How does an antibody grip a mostly helical patch that mixes greasy side chains, polar groups and charges of both signs? That is the problem posed by this site on a PH domain-containing protein from Pseudomonas, where tryptophan and methionine lie among glutamates, arginines, histidine and serine.

Target sequence: MTPAEREHDAQLAEAYWATRERKTFAVDMAAGDGRKTTYHRTIYVRASTAQEATDWAREHRSMFNTPKQVGFRARLAGPMELGCTAR

The binder is an antibody Fv with a heavy and a light chain, starting as: VH: QVQLVQSGAEVKKPGSSVKVSCKASGGKFSRSIISWVRQAPGQGLEWMGSIPLFMETINYAQKFQGRVTITADESTSTAYMELSSLRSEDTAVYYCARQPSEDNVHWGQGTLVTVSS VL: DIQMTQSPSSVSASVGDRVTITCRASQGISNYHNWYQQKPGKAPKLLIYAASNLQSGVPSRFSGSGSGTDFTLTISSLQPEDFATYYCQQGSAYSTFGQGTKVEIK

Backbone model:
Amino acid sequence: MTPAEREHDAQLAEAYWATRERKTFAVDMAAGDGRKTTYHRTIYVRASTAQEATDWAREHRSMFNTPKQVGFRARLAGPMELGCTAR
Amino acid sequence: QVQLVQSGAEVKKPGSSVKVSCKASGGKFSRSIISWVRQAPGQGLEWMGSIPLFMETINYAQKFQGRVTITADESTSTAYMELSSLRSEDTAVYYCARQPSEDNVHWGQGTLVTVSS
Amino acid sequence: DIQMTQSPSSVSASVGDRVTITCRASQGISNYHNWYQQKPGKAPKLLIYAASNLQSGVPSRFSGSGSGTDFTLTISSLQPEDFATYYCQQGSAYSTFGQGTKVEIK
Repeated sequence: MTPAEREHDAQLAEAYWATRERKTFAVDMAAGDGRKTTYHRTIYVRASTAQEATDWAREHRSMFNTPKQVGFRARLAGPMELGCTAR
Repeated sequence: QVQLVQSGAEVKKPGSSVKVSCKASGGKFSRSIISWVRQAPGQGLEWMGSIPLFMETINYAQKFQGRVTITADESTSTAYMELSSLRSEDTAVYYCARQPSEDNVHWGQGTLVTVSS
Repeated sequence: DIQMTQSPSSVSASVGDRVTITCRASQGISNYHNWYQQKPGKAPKLLIYAASNLQSGVPSRFSGSGSGTDFTLTISSLQPEDFATYYCQQGSAYSTFGQGTKVEIK
């Protein structure tokens, strides 16, 4: 997706999930060495809040082979993104 | 604080099915990975399958693919394992295990399933 | 499928002995590798998680080490309550147990 398409998808995500108690969050797990990304993985987690999704990913991080210094960031999964992603 | 209580022992005939339940109390059920592990008499532990509830995916050991069904009911905090087409070699104690986090594993008391004609 | 092979299958030891149990994976595994203790008629008990982290309430005579394909559980000075069967596990959303190592009185 282009940067404009990603921004649009992010705007769609808020409306798409607004009325749903349980939402799909994309949890981006990333690490780098100060120059480039050396690890990146996105998982999809069904949760009520972004914090809940992030906490879950941290509590089970070994399943995803994360490096020690990995950062976790949760965002609502966009409907365009989900159309291309297996469950 | 976290307890897992499994359904009682069962005696089954070959070719039938068994469904074992595992009811959790305490903690946040929906955040857990629930696993089913069996142990035949005098044998080691054998992983059957797992459900990480937040991801709504179910993973089965290849040996059991097609015969085992793992489900969960969040409203009652209960997980289920159903094993079909039972054979005598399926005689075992069946455990559920709950992992709310990687450093925390709680085991049920086990359910003896005996398969004999 | 990942296979976990424990060595030895059994060990005969005396109180105070140092006991070492090894576990080898058929291919490199994640850092989630566990050790369990099991006594007859009881559910397994977690001792070591993520290769080397001691579970709360487990005596410090137990330690774990290893990475990649080779993992080790060590009991530095065997106590009477340590006679049991020990299992390794590689554990992600897919899991495999080793076949077990029985530690018994010499």

Numbering runs sequentially along each chain and follows no antibody scheme. All structures and binding effects here are computed estimates that only experiments could confirm. Each round alters the current lead, the best design so far, and only improvements are carried forward.

## Round 1: light Ser30

Light Ser30, in CDR-L1, just grazes the target's Ser62 and Asn65. Does p.Ser30Leu reduce predicted affinity for the target?

Yes, it reduces it, and the starting design remains the current lead. The variant has no reliable pose, but a greasy, branched side chain may suit these polar neighbours poorly.

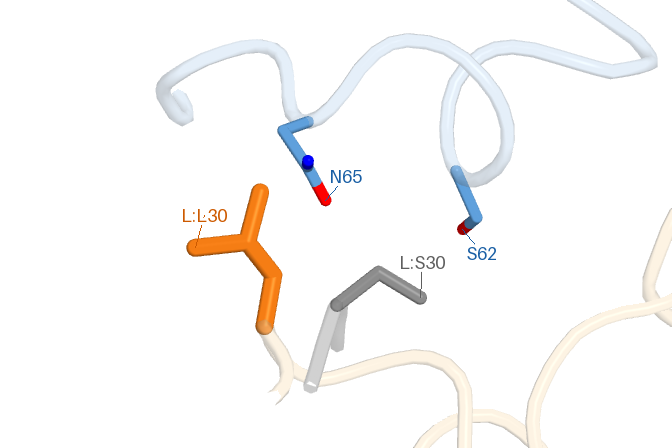
Light p.Ser30Leu is laid onto the earlier pose, with the old side chain gray, the new one orange and target Ser62 and Asn65 blue. The close-ups each come from a single predicted structure, whose polar contacts are dashed; the discussion ignores those that don't recur across predictions.

## Round 2: heavy Glu102

Heavy Glu102, in CDR-H3, pairs backbone to backbone with target Glu59 and hydrogen-bonds to both backbone and side chain of target Ser62. With p.Glu102Met, is predicted binding increased, decreased or unchanged?

Decreased, so the swap is dropped. Its contacts are uncertain, though methionine lacks the carboxylate oxygens that probably hold Ser62.

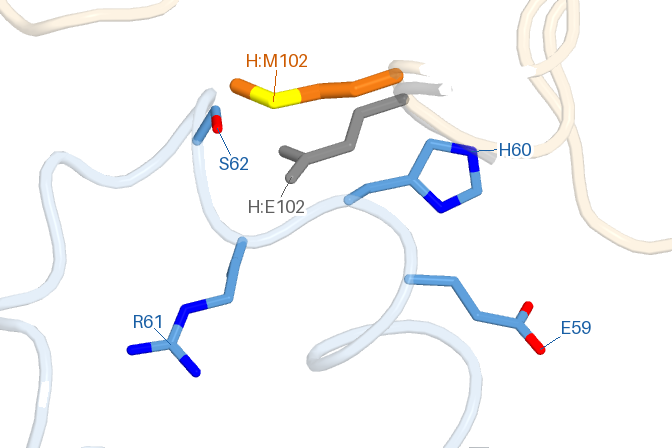
Heavy p.Glu102Met is overlaid on the earlier pose beside target Glu59, His60, Arg61 and Ser62.

## Round 3: heavy Glu102

Heavy p.Glu102Arg replaces the same partner of target Glu59 and Ser62 with a positive side chain. Is it harmful or helpful?

Harmful, the prediction suggests, and glutamate stays. No clear pose emerges. Arginine's side chain donates hydrogen bonds, whereas this spot seems to call for an acceptor.

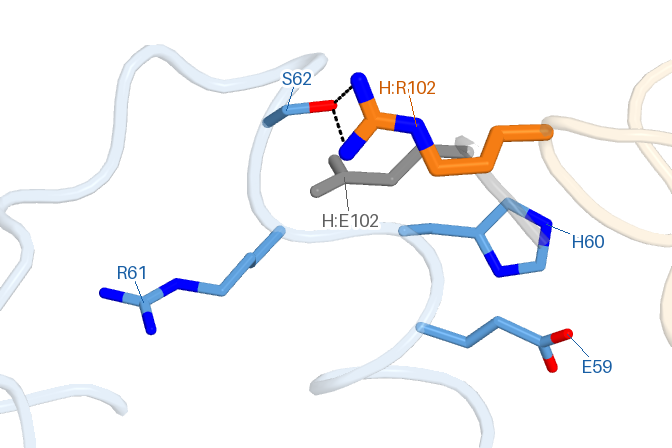
Heavy p.Glu102Arg appears with target Glu59, His60, Arg61 and Ser62.

## Round 4: heavy Met55

Heavy Met55, in CDR-H2, rests against the rings of target Trp56 and Phe64. Does p.Met55Glu lower the expected affinity?

Yes, sharply, and it is discarded. The variant cannot be placed with confidence. Pressing a carboxylate against aromatic rings would likely strip away its water without supplying a polar partner.

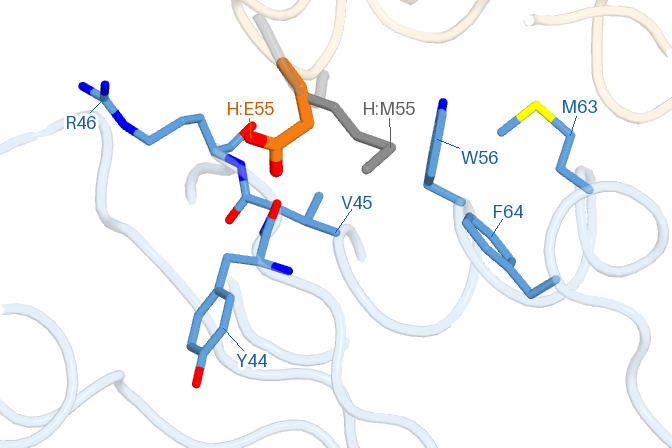
Heavy p.Met55Glu is set on the earlier pose near target residues including Trp56, Met63 and Phe64.

## Round 5: heavy Arg31

Heavy Arg31, in CDR-H1, forms a salt bridge with target Glu52 and a backbone hydrogen bond to target Trp56. Does p.Arg31Glu leave modelled binding increased, decreased or unchanged?

Greatly decreased, so arginine stays. There is no dependable structure to inspect, but reversing the charge plausibly turns attraction to an acidic stretch of helix into repulsion.

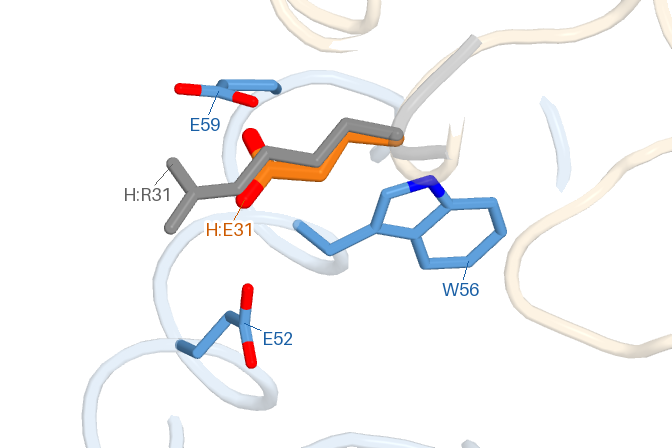
Heavy p.Arg31Glu is superposed on the earlier pose with target Glu52, Trp56 and Glu59.

## Round 6: light Ser30

Light p.Ser30His puts a polar ring where serine brushes target Ser62 and Asn65. Is that harmful or helpful?

Harmful, by the computed estimate, and the current lead stands. The pose is unresolved. Since leucine also loses, bulk or shape may matter here as well as polarity.

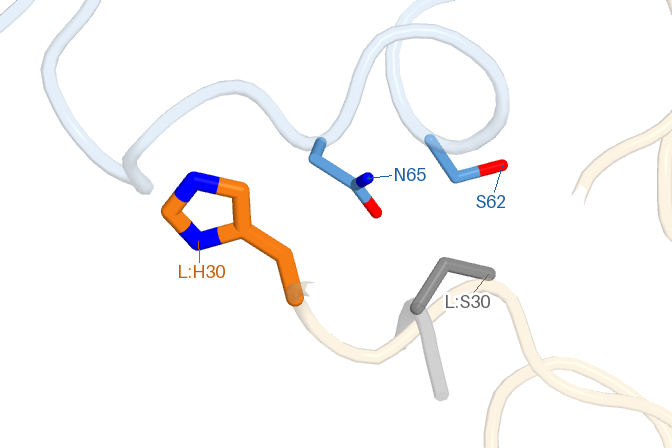
Light p.Ser30His is shown beside target Ser62 and Asn65.

## Round 7: heavy Ile33

Heavy Ile33, in CDR-H1, nestles against target His60 and Met63. Does p.Ile33Leu, a swap between isomers, weaken predicted binding?

Yes, by a wide margin, so isoleucine remains. No trustworthy pose shows why. Leucine branches one carbon farther from the backbone, which suggests that this position needs a particular shape as well as a nonpolar surface.

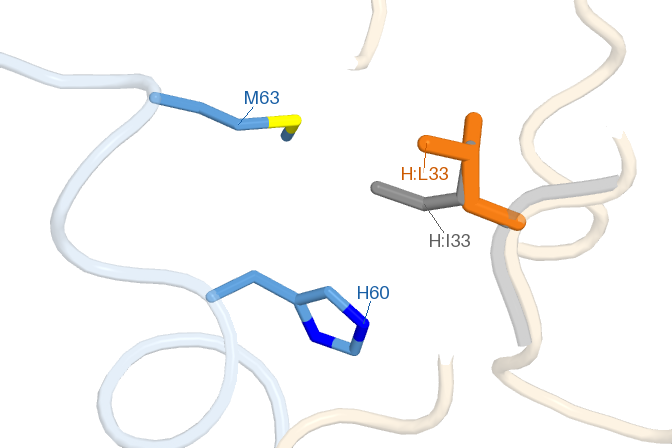
Heavy p.Ile33Leu is laid onto the earlier pose next to target His60 and Met63.

## Round 8: light Tyr32

Light Tyr32, in CDR-L1, leans on target Ser62. Is expected binding increased, decreased or unchanged by p.Tyr32Arg?

Decreased, and the swap is set aside. The new contacts are unknown, but a flexible, charged chain may be a poor substitute for a flat ring.

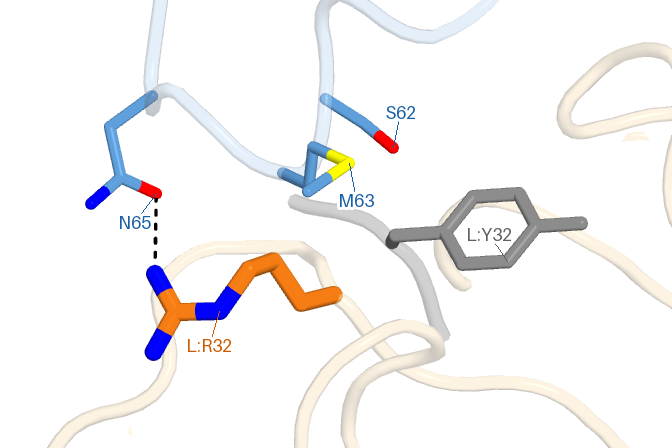
Light p.Tyr32Arg is drawn with target Ser62, Met63 and Asn65.

## Round 9: heavy Ser101

Heavy Ser101, in CDR-H3, makes only glancing contact with target Glu59 and His60. Is p.Ser101Tyr harmful or helpful?

Very harmful, according to the prediction, so serine stays. The variant finds no convincing pose. A large ring may crowd the target helix and disturb the hydrogen bonds made by neighbouring loop residues.

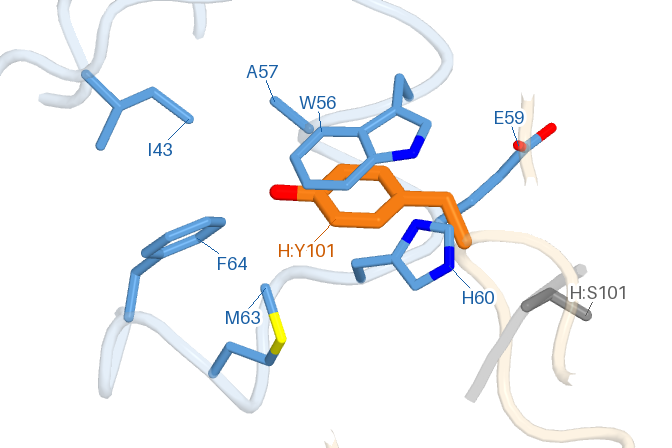
Heavy p.Ser101Tyr is overlaid on the earlier pose among target residues including Trp56, Glu59 and His60.

## Round 10: heavy Glu102

Heavy p.Glu102Asp removes one methylene from the residue that hydrogen-bonds to target Glu59 and Ser62. Does it reduce predicted affinity?

No, it raises it, and this variant becomes the current lead. Asp102 keeps those bonds, adds one to the backbone of target Arg61, and fits against target His60 and Ser62. Light Tyr32 also gains a backbone-to-backbone bond with Ser62. Unlike methionine and arginine, aspartate preserves the carboxylate, and its shorter reach probably seats that group better against the target backbone.

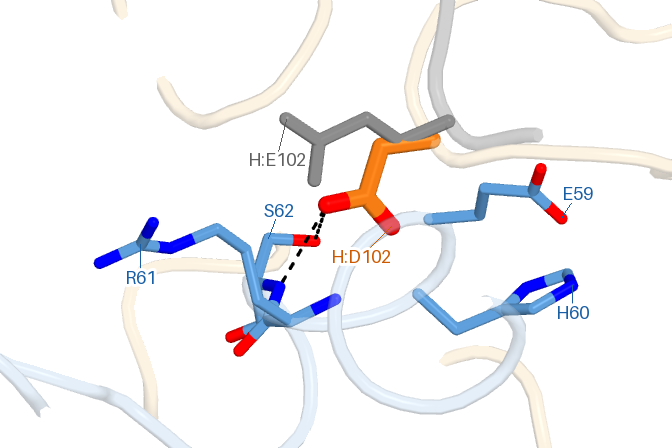
Heavy p.Glu102Asp is shown with target Glu59, His60, Arg61 and Ser62.

## Round 11: heavy Glu56

Heavy Glu56, in CDR-H2, lies against target Arg46 and forms a salt bridge with it. With p.Glu56Trp, is computed binding increased, decreased or unchanged?

Essentially unchanged, so the current lead keeps glutamate. Tryptophan makes no lasting target contact, and the two hydrogen bonds gained in round 10 disappear, while heavy Phe54 gains contact with target Ala47. The salt bridge seems dispensable, although the contacts do not fully explain the even result.

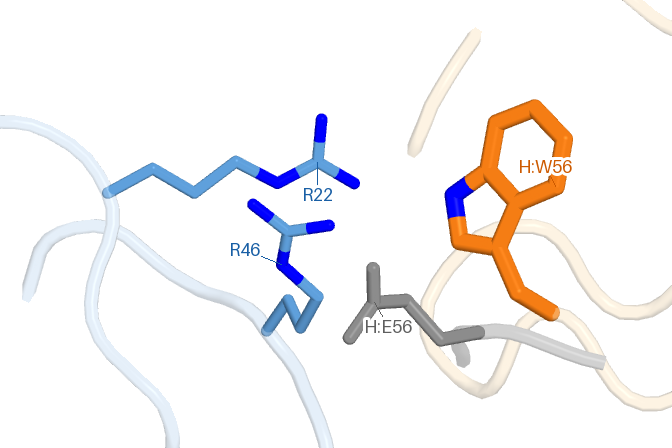
Heavy p.Glu56Trp appears near target Arg22 and Arg46.

## Round 12: heavy Ser101 and light Tyr32

In the current lead, heavy Ser101 touches target Glu59, while light Tyr32 rests on target Ser62 and Met63 and shares a backbone hydrogen bond with Ser62. Is combining heavy p.Ser101Glu with light p.Tyr32Asp harmful or helpful?

Severely harmful in the model, and neither swap is kept. The binding geometry is uncertain. Heavy Glu101 may repel target Glu59, and light Asp32 gives up a ring, but the two effects cannot be separated.

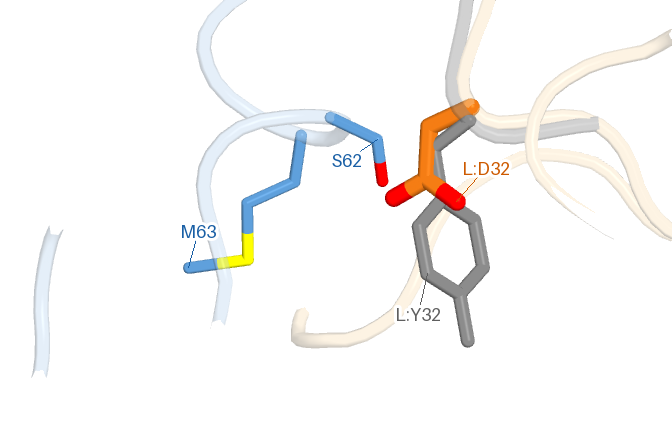
Light p.Tyr32Asp is placed on the earlier pose beside target Ser62 and Met63.

## Round 13: heavy Ile33

Heavy p.Ile33Met offers a longer, unbranched side chain where isoleucine meets target His60 and Met63. Does it lower modelled affinity?

Yes, steeply, so isoleucine is retained. The variant has no reliable placement. With leucine and methionine both faring so poorly, isoleucine's compact branching near the backbone looks important.

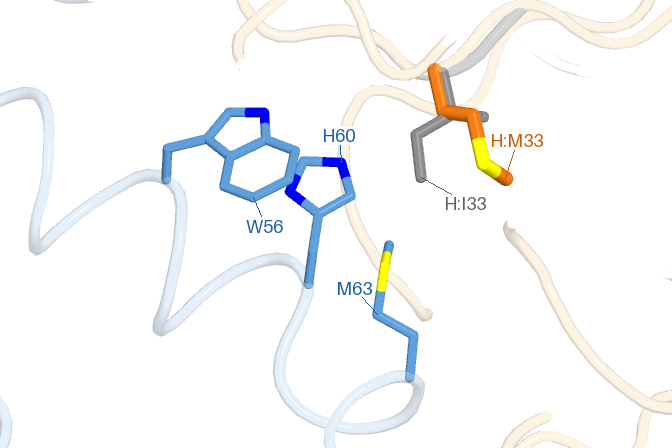
Heavy p.Ile33Met is drawn with target Trp56, His60 and Met63.

## Round 14: light Tyr32

Light p.Tyr32Phe removes the hydroxyl from the residue lying against target Ser62 and Met63. Is predicted binding increased, decreased or unchanged?

About unchanged, and tyrosine stays. Phe32 still touches Ser62 but loses the backbone bond to it and the Met63 contact, while heavy Met55 regains target Phe64. Given the loss with arginine, the ring appears to matter more than its hydroxyl.

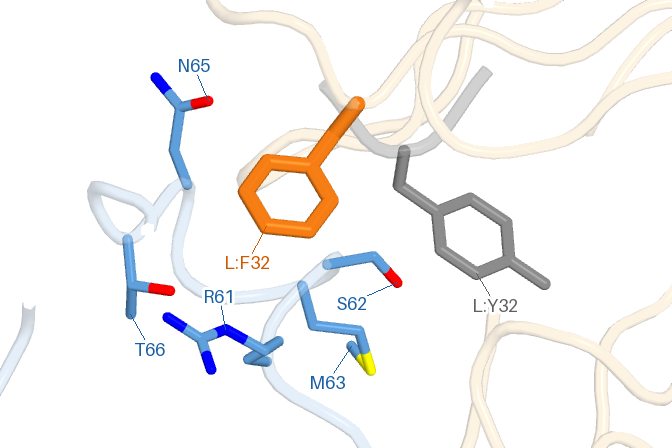
Light p.Tyr32Phe is shown among target residues including Ser62, Met63 and Asn65.

## Round 15: heavy Met55

Heavy Met55 contacts target Trp56 in the current lead. Is p.Met55Leu harmful or helpful?

Helpful, the prediction suggests, and it joins heavy Asp102 in the current lead. Leucine still meets Trp56, and heavy Phe54 picks up target Ala47. Heavy Ile33 and light Tyr32 both lose touch with target Met63, and Tyr32 loses its backbone bond to target Ser62, so contacts alone do not explain the gain. Leucine, nonpolar unlike glutamate and less flexible than methionine, may settle more readily against the ring.

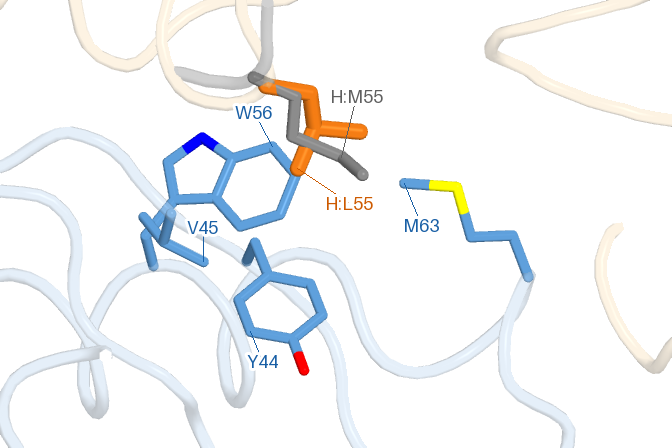
Heavy p.Met55Leu appears with target Tyr44, Val45, Trp56 and Met63.

## Round 16: heavy Pro52 and light Ser30

Heavy Pro52, in CDR-H2, now has no consistent target contact, and light Ser30 touches target Met63. Do heavy p.Pro52Ile and light p.Ser30Asn together reduce expected affinity?

No, they raise it, and both are kept. Heavy Ile52 reaches target Trp56. Light Asn30 keeps the Met63 contact and hydrogen-bonds to its backbone, while light Asn31 gains contact with target Asn65. Isoleucine may improve the nonpolar fit, and compact asparagine may make a bond that leucine cannot and histidine is ill-shaped for. Neither swap is tested alone, so the credit belongs to the pair.

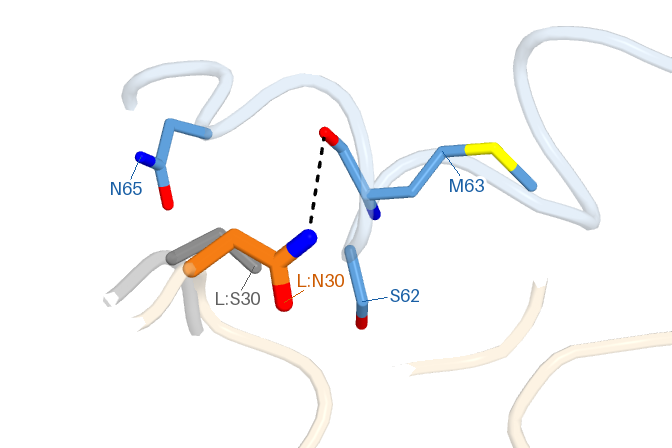
Light p.Ser30Asn is shown beside target Ser62, Met63 and Asn65.

## What the target favors

The best design carries heavy p.Pro52Ile, p.Met55Leu and p.Glu102Asp with light p.Ser30Asn. It is predicted to bind far better than the start, with a confidently modelled interface.

Final sequence: VH: QVQLVQSGAEVKKPGSSVKVSCKASGGKFSRSIISWVRQAPGQGLEWMGSIILFLETINYAQKFQGRVTITADESTSTAYMELSSLRSEDTAVYYCARQPSDDNVHWGQGTLVTVSS VL: DIQMTQSPSSVSASVGDRVTITCRASQGINNYHNWYQQKPGKAPKLLIYAASNLQSGVPSRFSGSGSGTDFTLTISSLQPEDFATYYCQQGSAYSTFGQGTKVEIK

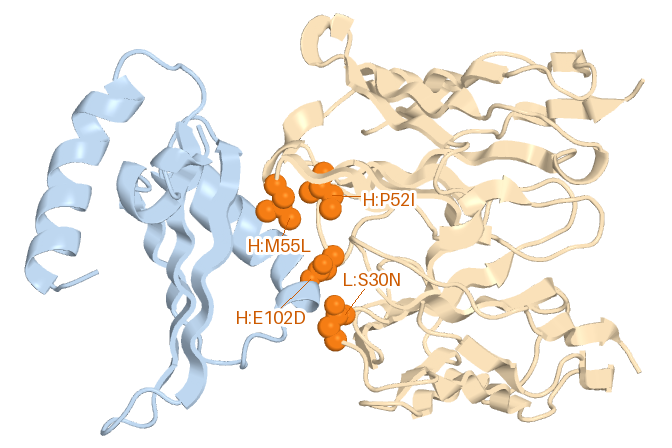
The whole final complex shows the target in pale blue, the binder in pale orange and the side chains that differ from the start as orange spheres.

The predictions favor nonpolar cover for target Trp56, supplied by heavy Ile52, Phe54 and Leu55, with Phe54 also pairing its backbone with that of target Arg46. Against target His60, they favor isoleucine specifically at heavy 33.

Target residues Glu59 to Ser62 are best matched by a short carboxylate at heavy 102, supported by backbone bonds from heavy Gln99 and Pro100 to His60. Heavy 31 is best left as arginine, which pairs with target Glu52 at the start and Glu59 in the final model. On the light chain, an aromatic ring at 32 suits target Ser62, while asparagines at 30 and 31 hydrogen-bond along target Ser62, Met63 and Asn65. Heavy Glu56 and Glu74 form salt bridges with target Arg46 and Arg22, though the first seems replaceable and the second is untested.

The predictions argue against acids at heavy 31 or 55, leucine or methionine at heavy 33, a bulky ring at heavy 101 and loss of the carboxylate at heavy 102. On the light chain, they disfavor leucine or histidine at 30 and arginine at 32, as well as Asp32 combined with heavy Glu101.